# Minibinder design against a DinB-like protein

Target, a DinB-like domain-containing protein from Bacillaceae: MLFHHQEFIRWAHSLNSLPKEEWHRPVEEGKWSIAEIVGHFEPWDEFVVNKRLPFLGTKEPLPHAPYPQMLNDESASKARTSEQSVVIERFILSREQLIESLEGIPPESWEQTLKPGNKEITLIEYLEGLAEHDLHHKREVDRALSKRNAGI

Starting minibinder, 94 residues: SRDFDYFVEYLARFIERSDFSSGERRRLFRALRRFERALRRAERAGDRGSGRRRRRLRREFERLERMLSRFSPGPPPELIEALAQFEYEIERLR

A model of the two together, with the target as the first chain:
Amino acid sequence: MLFHHQEFIRWAHSLNSLPKEEWHRPVEEGKWSIAEIVGHFEPWDEFVVNKRLPFLGTKEPLPHAPYPQMLNDESASKARTSEQSVVIERFILSREQLIESLEGIPPESWEQTLKPGNKEITLIEYLEGLAEHDLHHKREVDRALSKRNAGI
Amino acid sequence: SRDFDYFVEYLARFIERSDFSSGERRRLFRALRRFERALRRAERAGDRGSGRRRRRLRREFERLERMLSRFSPGPPPELIEALAQFEYEIERLR
Repeated sequence: MLFHHQEFIRWAHSLNSLPKEEWHRPVEEGKWSIAEIVGHFEPWDEFVVNKRLPFLGTKEPLPHAPYPQMLNDESASKARTSEQSVVIERFILSREQLIESLEGIPPESWEQTLKPGNKEITLIEYLEGLAEHDLHHKREVDRALSKRNAGI
Repeated sequence: SRDFDYFVEYLARFIERSDFSSGERRRLFRALRRFERALRRAERAGDRGSGRRRRRLRREFERLERMLSRFSPGPPPELIEALAQFEYEIERLR
């Protein structure tokens, strides 16, 4: 798990080399740009770090999540108007905070569950979903960049 | 309500953007439309205490949720949190 996050940070950092035109181009017609994709990871990392991980093993209701559409629209807008290196740096910092939080979890706590709604999910399952979502977007970005280099 | 519109729009975009087959995508959109109709009937009737309309809405939500879980095993936190927020809002309809 930590290996994935370290590799994903390295991948994000490599995006600094993209021309601004490529950075802002949608990965596919009607989809987000690379900027918007990278930008949306930051607030979701912050949510996990601040509103989910500290509540492992508690019996109190978890804090409510923000409306996903609003959070995603806000982060996309911010990414479109921010410098490329700033968007990437903010994400890397948020992911480093996530790694630090994960490293602080006692071994016995990894078996604990979160209950965002009426269904429980183990911490491991929750974080595997996060990692798979990262890889989904990485494939989306890499595919778009590969096509542009081939002139497609 | 406006809150429900946000969540329905989020799910529609998630279904559109995710790596589903065309068949899976069609089934998911059909389930989403059924859920949306049940939701609007519950809102329009104004009988928030009606057990029948609330039970139907919950069944359609659970069907949609099961289908998402099956077609997207290991859902991202974003989807998990969206579904949890929908469930909370549905319970408030009464």

The binder's helix 4 lay against target Trp44, Phe47 and Tyr126, flanked by the target loops His64–Tyr67 and Pro116–Lys119. Its helix 1 ran along target Tyr67 to Asp73. All structures and outcomes here were computed, and remain plausible but untested predictions.

Round 1. The binder took tyrosine in place of Ile80, which had rested on target Pro116 and Tyr126, and valine in place of Gln85, which had touched target Tyr67. Assessed against the target, the variant showed a predicted loss in affinity and was dropped. Tyr80 left Tyr126 for target Ile121 and a hydrogen bond to the Lys119 backbone, while Val85 added target Ala65. The ring may have fitted poorly, although either mutation could have been responsible.

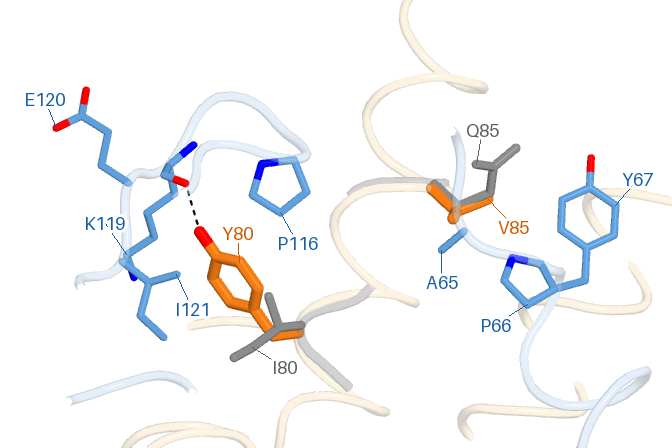
Tyrosine at binder position 80 and valine at 85 near target Tyr67, Pro116 and Ile121, with old side chains gray, new ones orange and target residues blue. Throughout, dashed lines are the polar contacts of just the one model drawn; the text counts only contacts that most of the models share.

Round 2. The mutations were tryptophan in place of Glu65, a salt-bridge partner of target Lys119, and isoleucine in place of Glu81. Glu81 had contacted target Trp44, Phe47 and Ala65, paired with Arg52 and hydrogen-bonded to Tyr126. The predicted outcome for binding was a steep decline. The variant could not be placed reliably on the target, perhaps because neither hydrophobic side chain could replace a salt bridge.

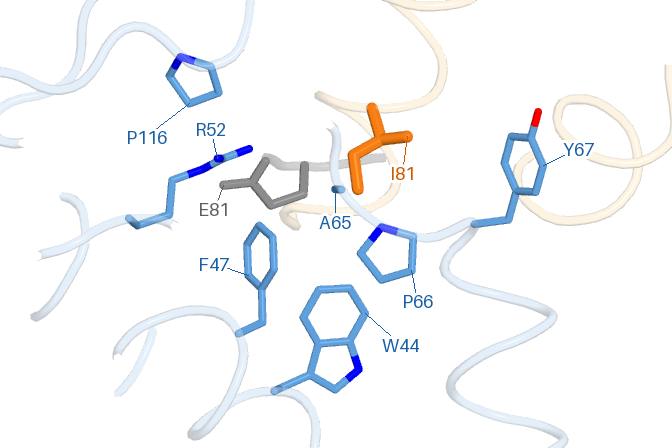
Isoleucine at binder position 81, overlaid on the earlier pose, with target Trp44, Phe47 and Arg52.

Round 3. Tyrosine went in place of Asp19, which had hydrogen-bonded to target His136, and valine in place of Glu78, which had leaned on target Trp44. In the model, this variant seemed to bind far less strongly than the current lead. Tyr19 touched His136 without the hydrogen bond, and Val78 met target Trp44 and Pro68. Binder Glu9 and Arg13 lost their contacts, suggesting a disturbance that spread to helix 1.

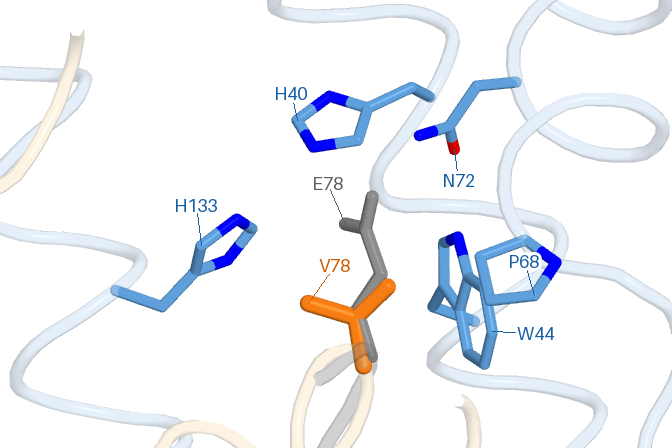
Valine at binder position 78, with target Trp44, Pro68 and His133.

Round 4. The binder received leucine in place of Tyr6, which had lain on target Tyr67 and Met70, and alanine in place of Glu9, which had touched target Gln69. Computed affinity was essentially unchanged, and the current lead stayed. Leu6 traded Tyr67 for Gln69, and Ala9 still reached Gln69, so smaller side chains apparently sufficed.

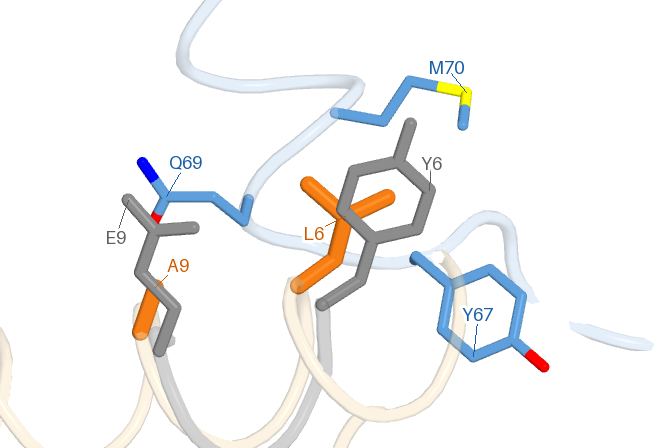
Leucine at binder position 6 and alanine at 9, with target Tyr67, Gln69 and Met70.

Round 5. This round put phenylalanine in place of Tyr10, arginine in place of Tyr88 and aspartate in place of Glu89. The old residues had contacted target Pro68, His64 and Tyr67, respectively. The result was an improvement in predicted binding, and all three were carried forward. Phe10 added target Gln69, Asp89 preserved a hydrogen bond to Tyr67, and Arg88 kept His64 while hydrogen-bonding to the target's Pro116 backbone. Bridging the two loops may have helped, though no mutation was tested alone.

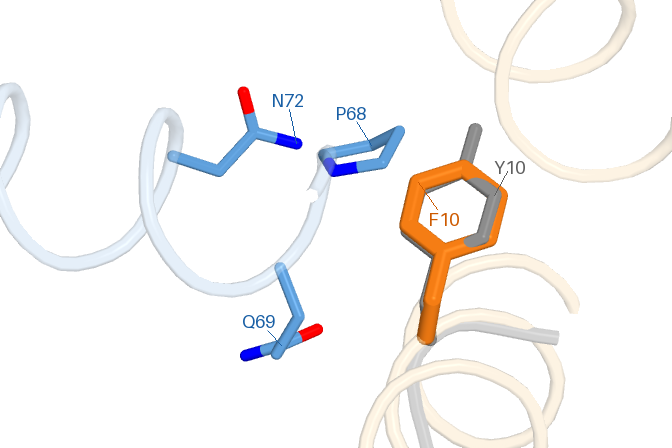
Phenylalanine at binder position 10, with target Pro68, Gln69 and Asn72.

Round 6. Tryptophan was tried in place of Glu78 and phenylalanine in place of Asp89, residues that had hydrogen-bonded to target Trp44 and Tyr67, respectively. The variant was expected to bind much less strongly than the current lead. Trp78 lay against Trp44 and hydrogen-bonded to target His133, Phe89 found no stable partner, and binder Glu81 lost Trp44. Crowding near Trp44 or the missing bond to Tyr67 could explain the drop.

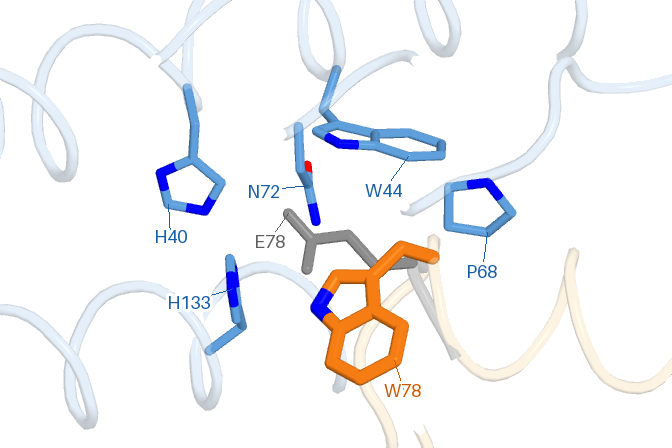
Tryptophan at binder position 78, with target His40, Trp44 and His133.

Round 7. The binder took tyrosine in place of Arg13, which had touched target Gln69 and paired with Asp73, and valine in place of Pro76, which had rested on target His133. The prediction was a loss in affinity. Tyr13 only grazed target Trp32 and Gln69, Val76 retained His133, and binder Phe10 lost its packing on Gln69. A looser hold on Gln69, or a more flexible loop without proline, may have contributed.

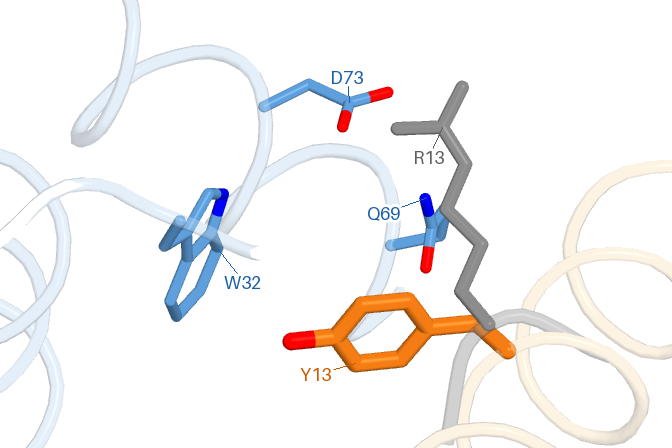
Tyrosine at binder position 13, with target Trp32, Gln69 and Asp73.

Round 8. Asparagine went in place of Asp3, which had hydrogen-bonded to target Tyr67, and glutamate in place of Pro73, which had no lasting target contact. Modelled binding hardly changed, and neither was kept. Asn3 preserved the bond, suggesting that it needed no charge. Glu73 sat near the like charge of target Glu132 with no evident net cost.

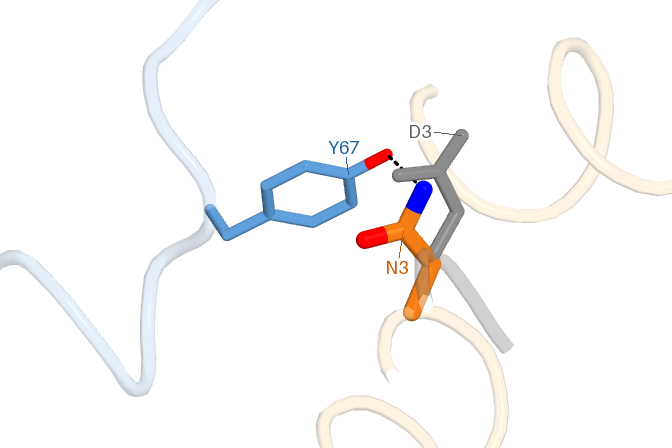
Asparagine at binder position 3, with target Tyr67.

Round 9. The mutations were leucine in place of Tyr6 and asparagine in place of Gln85. Both old residues had touched target Tyr67, and Tyr6 also Met70. By prediction, this variant bound more strongly than the current lead, and replaced it. Leu6 contacted target Tyr67 and Gln69, Asn85 hydrogen-bonded to the target backbone at Ala65 and Pro66, and binder Arg88 gained a bond to target His64. Since Leu6 had been part of a neutral pair in round 4, the shorter amide's fit to the loop was the likelier cause.

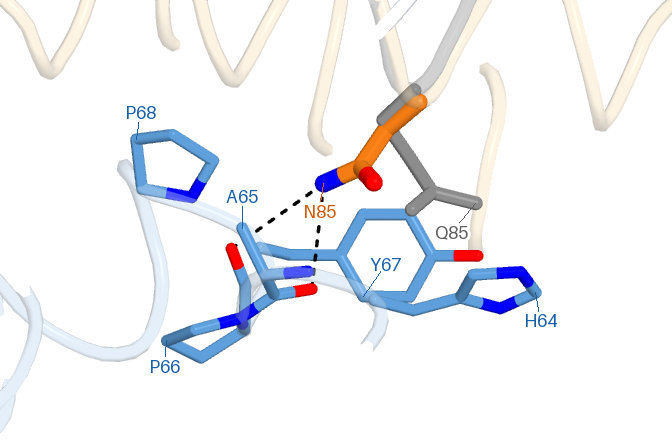
Asparagine at binder position 85, with target Ala65, Pro66 and Tyr67.

Round 10. The binder received glutamate in place of Ala84, which had sat against target Pro116, and glutamine in place of Arg88, which had linked target His64 and Pro116. The variant showed a large loss in computed affinity. Glu84 reached target Pro116 and Gly117, Gln88 kept only its bond to His64, and binder Glu87 lost target Asn118. Extra bulk at 84 or shorter reach at 88 probably unsettled the contact with this loop.

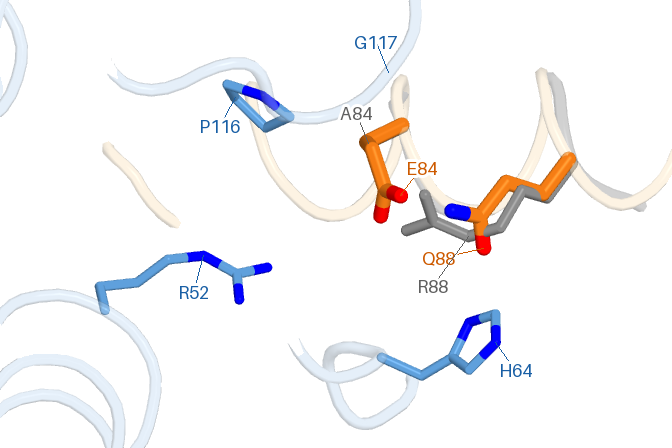
Glutamate at binder position 84 and glutamine at 88, with target His64, Pro116 and Gly117.

Round 11. Alanine went in place of Pro77, which had nestled against target Tyr126 and Leu130, and glutamate in place of Ala84, beside target Pro116. The outcome was a sharp decline in predicted binding. No dependable pose emerged, so contacts could not explain it. Glu84 had now featured in two large losses, hinting at limited room, although removing the proline may also have mattered.

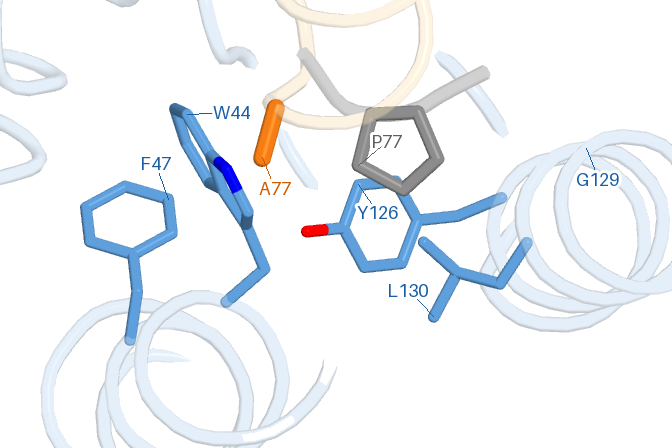
Alanine at binder position 77, with target Tyr126 and Leu130.

Round 12. This round put asparagine in place of Arg13, the partner of target Gln69 and Asp73, and aspartate in place of Arg17, which had lain on target Trp32 and bonded through its backbone to His136. The modelled variant seemed to bind more strongly than the current lead, and both mutations were kept. Asn13 hydrogen-bonded to Gln69, and Asp17 retained only the backbone bond. The Asp73 salt bridge and Trp32 contact thus appeared dispensable, but the contacts did not fully explain the gain.

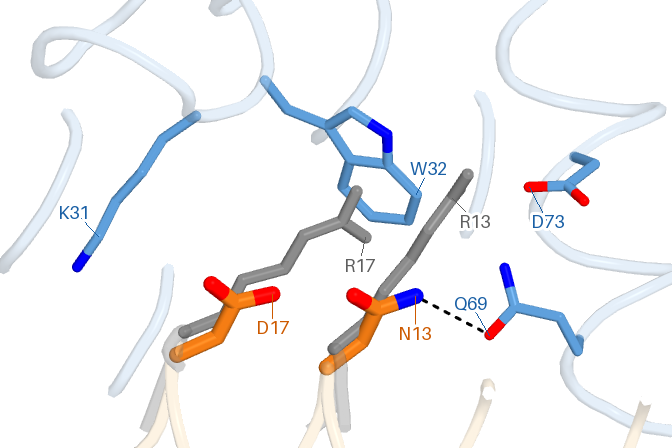
Asparagine at binder position 13 and aspartate at 17, with target Lys31, Trp32, Gln69 and Asp73.

Round 13. Leucine was tried in place of Ile80, which had touched target Pro116 and Tyr126, with glutamate in place of Arg88, the link between target His64 and Pro116. Predicted affinity fell. Leu80 kept its partners and added target Ile121, whereas Glu88 held only a hydrogen bond to His64. A carboxylate cannot donate a hydrogen bond to the Pro116 carbonyl, which plausibly contributed.

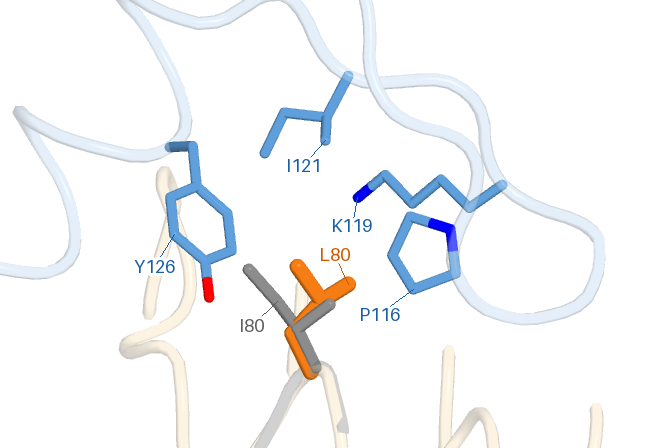
Leucine at binder position 80, with target Pro116, Ile121 and Tyr126.

Round 14. The binder took aspartate in place of both Glu16, which had brushed target Lys31, and Glu65, which had paired with target Lys119. There was no real change in expected binding, so the current lead stood. Asp65 kept its salt bridge, and Asp16 gained a salt bridge and a backbone hydrogen bond with Lys31. Competition from water may have limited their value.

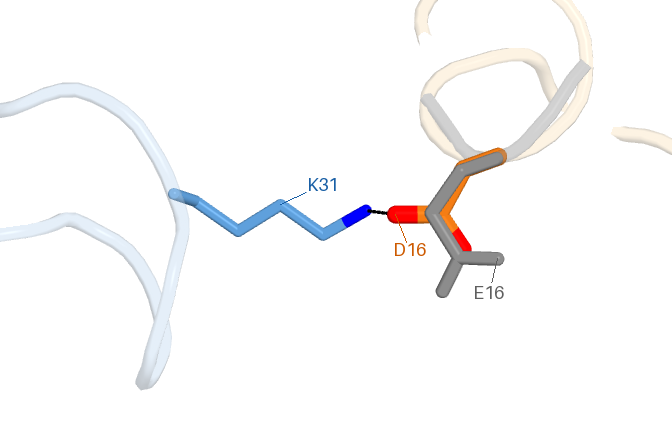
Aspartate at binder position 16, with target Lys31.

Round 15. The mutations were asparagine in place of Leu6, phenylalanine in place of Pro77 and threonine in place of Glu81. On the target, Leu6 had touched Tyr67 and Gln69, Pro77 had touched Tyr126 and Leu130, and Glu81's partners had included Trp44, Phe47, Arg52 and Tyr126. The variant was predicted to bind far less strongly than the current lead. The pose shifted: Phe77 additionally reached target Trp44 and Val48, Thr81 kept only Trp44, and Asn6 skimmed target Gln69 and Met70. The larger ring apparently could not offset the lost contacts, and may itself have displaced the binder.

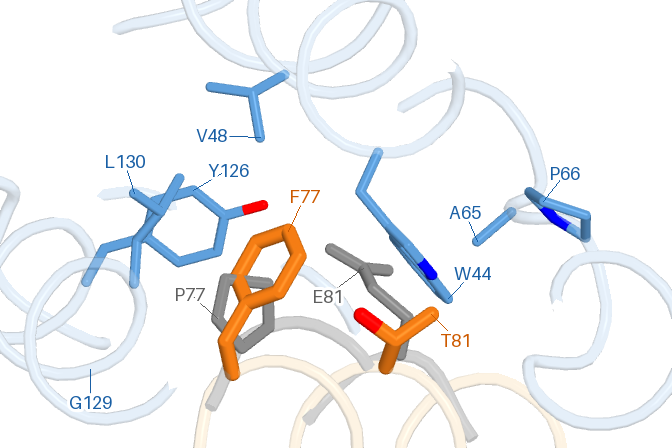
Phenylalanine at binder position 77 and threonine at 81, with target Trp44, Val48, Tyr126 and Leu130.

The best design came from round 12. It carried Leu6, Phe10, Asn13, Asp17, Asn85, Arg88 and Asp89, had a confidently modelled interface, and was predicted to bind far better than the start.

Final sequence: SRDFDLFVEFLANFIEDSDFSSGERRRLFRALRRFERALRRAERAGDRGSGRRRRRLRREFERLERMLSRFSPGPPPELIEALANFERDIERLR

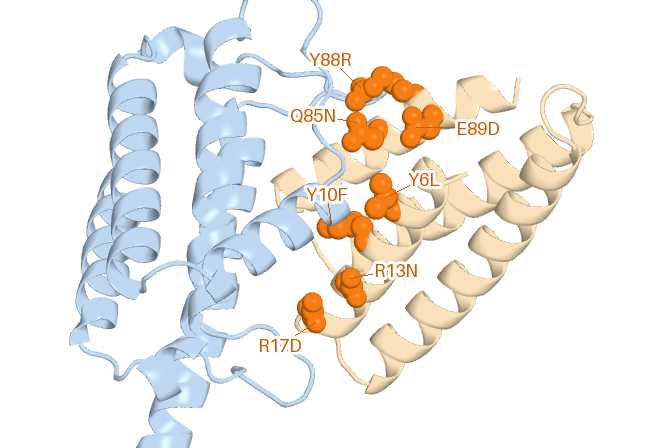
The final complex, with the target pale blue, the binder pale orange and side chains that differ from the start as orange spheres.

The predictions favored an interface carried by binder helix 4: Pro77 and Ile80 against target Tyr126, Glu78 beside target Trp44, Glu81 paired with target Arg52, and a small Ala84 against target Pro116. They also favored donors that reached the target's loop backbones, as binder Asn85 and Arg88 did, and an acceptor at 89 for target Tyr67. On helix 1, hydrophobic residues at 6 and 10 and a short amide at 13 suited target Tyr67–Gln69.

They disfavored hydrophobic replacements for the binder's acidic interface residues, threonine at 81, replacing Pro77 or Ile80, glutamate at 84, and glutamine or glutamate at 88. Because mutations always came in groups, each single-position preference remained an inference.